Biochemist: The target is a NUDIX hydrolase from Roseobacteraceae, and the binder is a nanobody.

Target: MRLVACPVALHPDGAPRRLAIATHPQIALVHAEIAPNARPENTAAQALYAIGGLETRAALLLGTSDDIVAGERWHFALCRTVPPVRAQWQNAGPDGTLQRFGWLALDDTLPDGLTAPHDRAIDWIRAAL

Starting nanobody: QVQLQESGGGLVQPGGSLRLSCAASGFTFSSYLMSWVRQAPGEGREWVSYISAIGGFAYYADSVKGRFTIARDNVKNTLYLLMDSLKSDDTAVYYCARVDTGRRSLRDPRAIGVWGQGTQVTVSS

Where is the site?

Structural biologist: It spans the target's acidic loop around D107 and D108, the helix carrying D119, D123, R126 and A127, the terminal L129 and nearby R17. Numbering is sequential along each chain, with no antibody scheme. All structures and outcomes here are computed rather than measured, with each effect drawn from a comparison of modelled interfaces.

Biochemist: Each candidate is compared with the best nanobody so far, the template. What does I54Y+F57W+G102I do?

Structural biologist: In CDR2, I54 grazes target A128 and F57 rests against target R17 and L129; in CDR3, the G102 backbone hydrogen-bonds to target R126. The candidate is a poorer predicted binder. It has no reliable placement, so although added bulk may be responsible, no single change can be blamed.

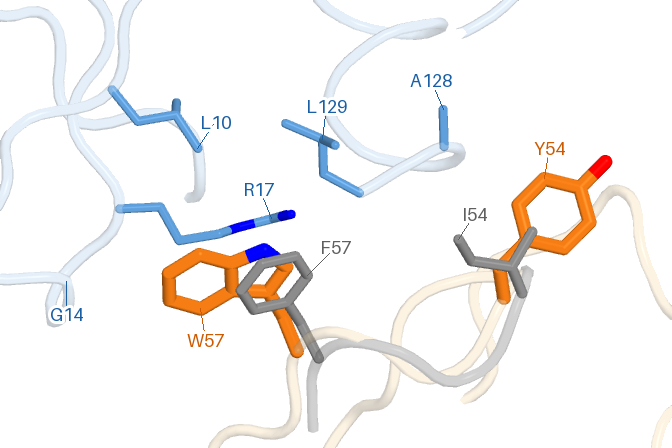
F57W and I54Y near target R17, A128 and L129, with old side chains gray, new ones orange and target residues blue. Throughout, dashed lines are the polar contacts of just the one model drawn; a bond that most other predictions lack is treated as absent in the text.

Biochemist: And L33R+R103F+L106R?

Structural biologist: L33, in CDR1, contacts target A127. In CDR3, R103 pairs with target D119 and holds target L110 and P111, while L106 lies against target D107 and R126. The modelled interface deteriorates sharply. No dependable pose emerges; losing a salt bridge and charging two hydrophobic positions could all contribute.

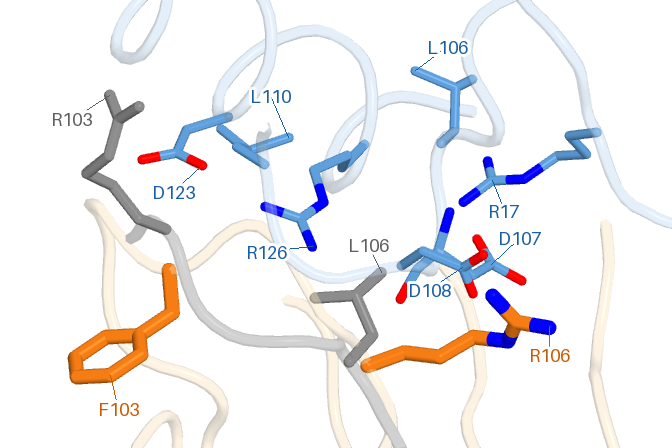
R103F and L106R, laid onto the template's pose, near target D107, L110, D123 and R126.

Biochemist: What about S105L?

Structural biologist: S105, in CDR3, hydrogen-bonds to the target's D107 backbone, touches D108, and bonds through its own backbone to T109. Leucine is predicted to be strongly deleterious. Its contacts are uncertain, but a branched, oily side chain probably suits this polar loop poorly.

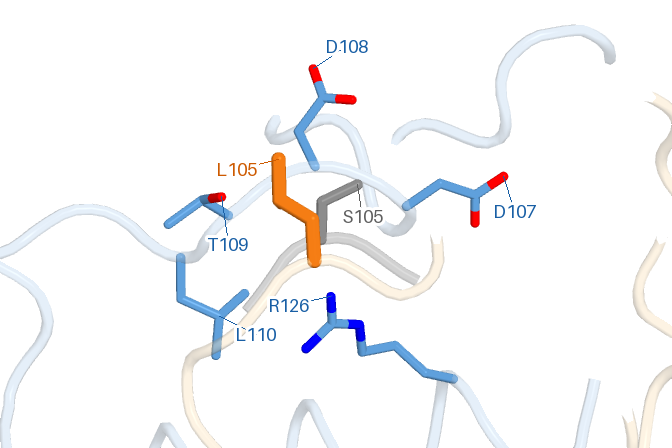
S105L, laid onto the template's pose, beside target D107, D108 and T109.

Biochemist: How does G55M fare?

Structural biologist: G55, in CDR2, has no lasting contact with the target. This candidate is predicted to bind more tightly and becomes the template. M55 nestles against target L62 and L129 and makes a backbone hydrogen bond with target A128. Binder I54 now reaches target W124, though Y50 and Y59 lose their hydrogen bonds to target R17. Covering a hydrophobic patch likely outweighs those losses.

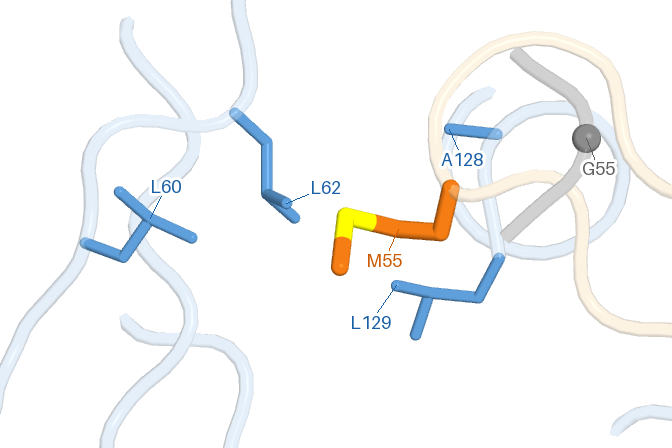
G55M near target L62, A128 and L129, with the old binder laid onto the new pose.

Biochemist: What of G102P+L106S+R107S, all in CDR3?

Structural biologist: In this template, the G102 backbone bonds to target D123, L106 sits against target D107 and R126, and R107 forms a salt bridge with target D108. The combination is predicted to be very damaging. The binder cannot be placed with confidence. Proline removes a backbone donor and the serines sacrifice packing and charge, but their effects cannot be separated.

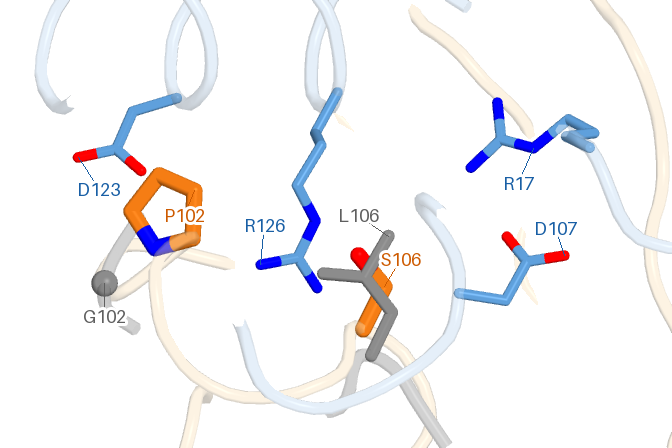
G102P and L106S near target D107, D123 and R126.

Biochemist: And L33D?

Structural biologist: L33 leans on A127 in the target's helix. With aspartate, the nanobody is predicted to bind far more weakly. No clear pose remains; presumably a carboxylate is costly to strip of water beside an alanine methyl group.

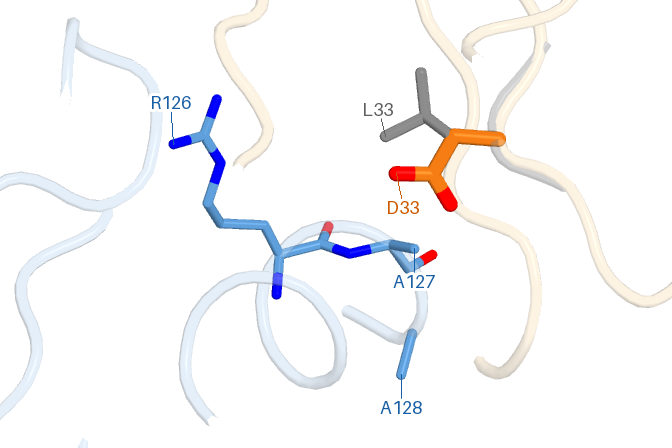
L33D, laid onto the template's pose, near target R126, A127 and A128.

Biochemist: What about L33W?

Structural biologist: This replaces the same leucine against target A127, and gives a much poorer predicted binder. The new contacts are unresolved. Hydrophobicity alone seems insufficient, and the indole may be too large for the space.

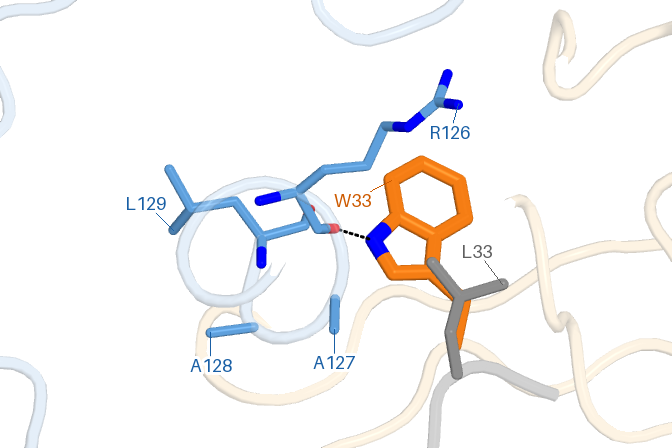
L33W beside target R126, A127, A128 and L129.

Biochemist: How about L106E?

Structural biologist: Binder L106 lies against target D107 and R126, sharing a backbone hydrogen bond with the former. The change is predicted to be highly deleterious. There is no trustworthy geometry, but glutamate would trade nonpolar packing for a negative charge beside an aspartate.

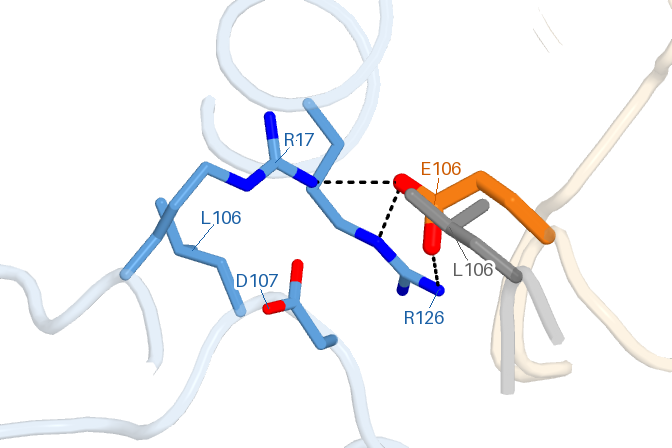
Binder L106E near target R17, D107 and R126.

Biochemist: What does Y50K do?

Structural biologist: Y50, in CDR2, hydrogen-bonds to target D107. The modelled interface deteriorates greatly. K50 finds no stable partner despite its complementary charge, and binder Y59 comes off target R17, although T101 gains a hydrogen bond to target D123. The aromatic ring may support this surface in a way flexible lysine cannot.

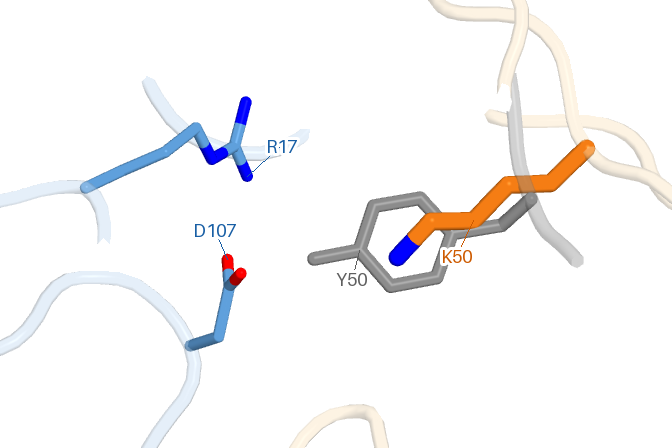
Y50K with target R17 and D107.

Biochemist: And L33R by itself?

Structural biologist: Again the leucine's partner is target A127. Arginine is predicted to be severely damaging, even without accompanying changes. The pose is undefined, but together with aspartate and tryptophan, this suggests a need for a medium-sized nonpolar side chain.

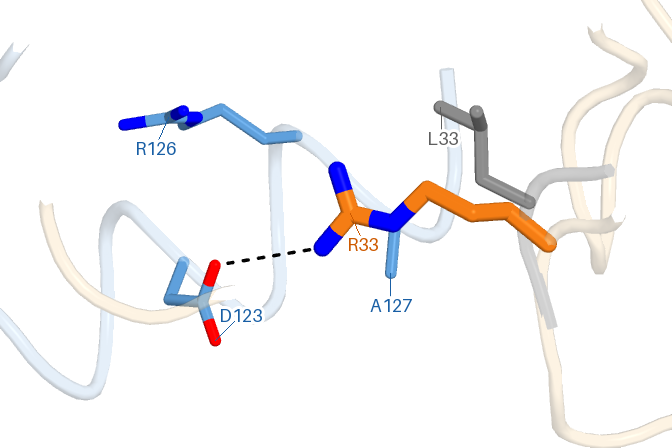
L33R near target D123, R126 and A127.

Biochemist: What happens with F57N+T101A?

Structural biologist: F57 now only brushes target L129, and T101, in CDR3, rests on target D123. The pair is predicted to be beneficial and joins G55M in the template. N57 hydrogen-bonds to the target's L129 backbone, while A101 just skims target D123 and R126. Binder Y59 regains its bond to target R17, and R103 packs against target D119. Exchanging an underused ring for a hydrogen bond may help, though neither change is isolated.

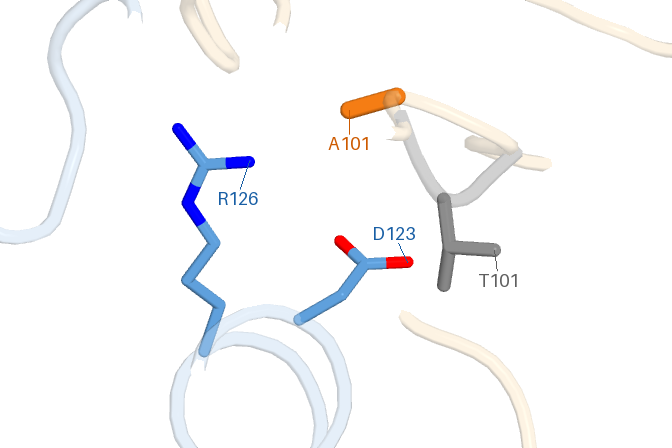
T101A beside target D123 and R126.

Biochemist: And L33R+A101N+G102P?

Structural biologist: L33 meets target A127, A101 lightly touches target D123 and R126, and the G102 backbone bonds to that R126. This candidate is predicted to bind much more weakly. It lacks a credible pose. L33R could be enough to explain that, so little can be learned about the other two.

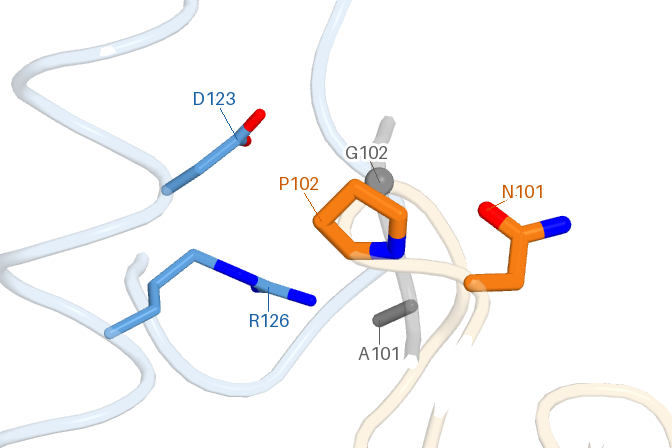
G102P and A101N near target D123 and R126.

Biochemist: What about A101S?

Structural biologist: A101 makes only glancing contact with target D123 and R126. Serine is predicted to be neutral, so the template keeps alanine. S101 touches the same residues just as lightly, and its hydroxyl apparently adds nothing useful.

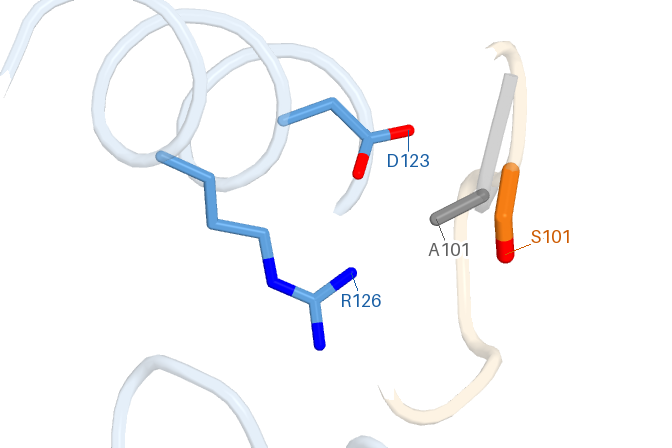
A101S with target D123 and R126.

Biochemist: How does Y50F+S105R fare?

Structural biologist: Y50 touches and hydrogen-bonds to target D107, and S105 engages the target loop from D107 to T109. The pair is predicted to be tolerated, with no gain, and is not carried forward. F50 grazes target R17 and D107, R105 keeps only the packing against target D108, and binder R107 loses its salt bridge. Perhaps the ring at 50 matters more than its hydroxyl, and arginine suits the acidic loop better than leucine does, though the changes could offset each other.

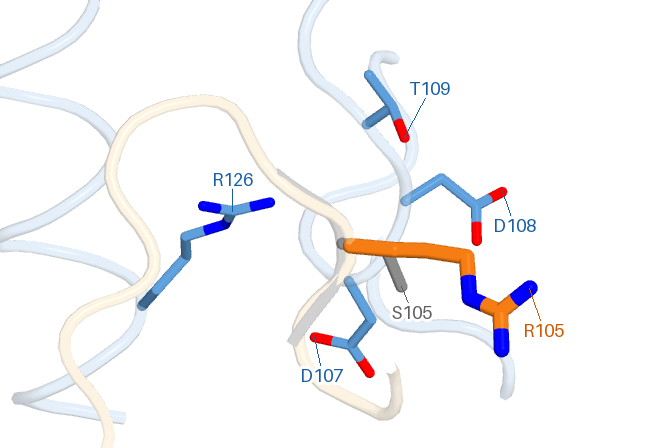
S105R near target D107, D108, T109 and R126.

Biochemist: What of S52T+Y59E+G102S?

Structural biologist: In CDR2, S52 touches target L129 and bonds to its backbone, while Y59 bonds to that backbone and to target R17. The G102 backbone bonds to target R126. The modelled interface improves, making this the template. T52 and S102 preserve their predecessors' contacts, whereas E59 merely brushes target D107. Binder A101 settles against target D123, and R103 loses packing against target D119. These contacts do not explain the gain, and no single change can take the credit.

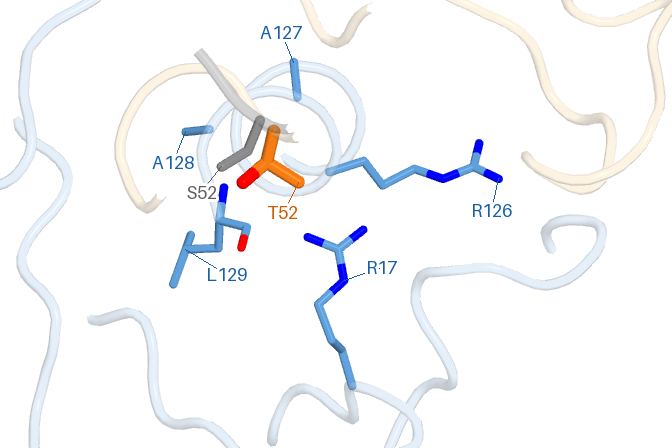
S52T near target R17, A127, A128 and L129.

Biochemist: And R104H?

Structural biologist: R104, in CDR3, hydrogen-bonds through its backbone to target R126. Predicted binding is essentially unchanged, and the template stays. H104 makes the same bond, which is probably why the side chain matters little.

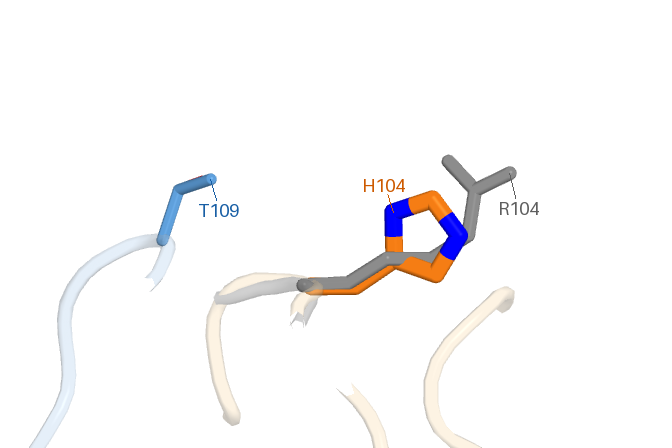
R104H beside target T109.

Biochemist: What does A53Y+S105R do?

Structural biologist: A53, in CDR2, shares a backbone hydrogen bond with target A127, and S105 bonds to target D107 and T109. The candidate is a far poorer predicted binder. Y53 presses against target A127 and A128 without the backbone bond, R105 contacts only target D108, and Y50 loses its bond to target D107. Since S105R is tolerated alongside Y50F, suspicion falls on tyrosine pushing CDR2 off the helix, but that change is not isolated.

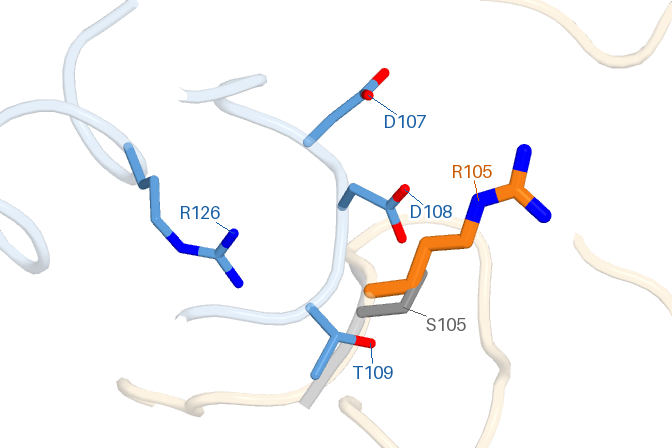
S105R with target D107, D108, T109 and R126.

Biochemist: Which design comes out best overall?

Structural biologist: The one carrying S52T+G55M+F57N+Y59E+T101A+G102S. It is a far better predicted binder than the start, with a confidently modelled interface.

Its sequence: QVQLQESGGGLVQPGGSLRLSCAASGFTFSSYLMSWVRQAPGEGREWVSYITAIMGNAEYADSVKGRFTIARDNVKNTLYLLMDSLKSDDTAVYYCARVDASRRSLRDPRAIGVWGQGTQVTVSS

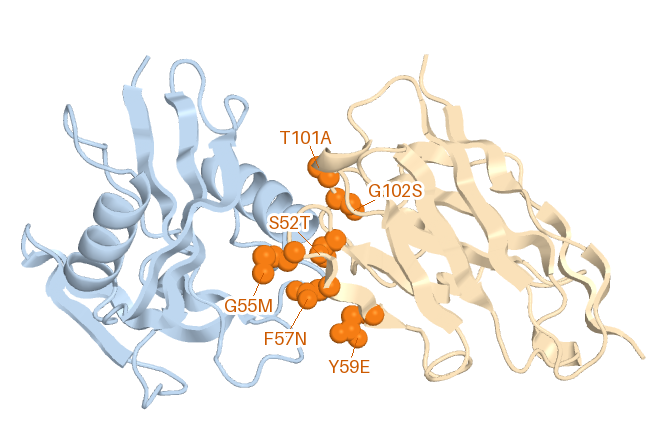
The whole final complex, with the target pale blue, the binder pale orange and side chains that differ from the start as orange spheres.

Biochemist: So what does this target want from a binder?

Structural biologist: The predictions favor two grips. At the end of the target's helix, CDR2 hydrogen-bonds to the backbone of A127, A128 and L129, using a small residue at 53, polar ones at 52 and 57, and the main chain of 54 and 55. Hydrophobic side chains at those two positions cover target W124 and L129, and methionine at 55 is the only gain traced to a single change. Nearby, the binder does best with leucine at 33 and an aromatic ring at 50.

Along the acidic loop and helix, they favor a CDR3 with serine at 105, leucine at 106, and arginines at 103 and 107 pairing with target D119 and D108, though those arginines are never changed alone. Small residues suit 101 and 102, while 104 contributes mainly its backbone. They disfavor charge or great bulk at 33, lysine at 50, leucine at 105 and glutamate at 106, and, less certainly, a large ring at 53 or proline at 102.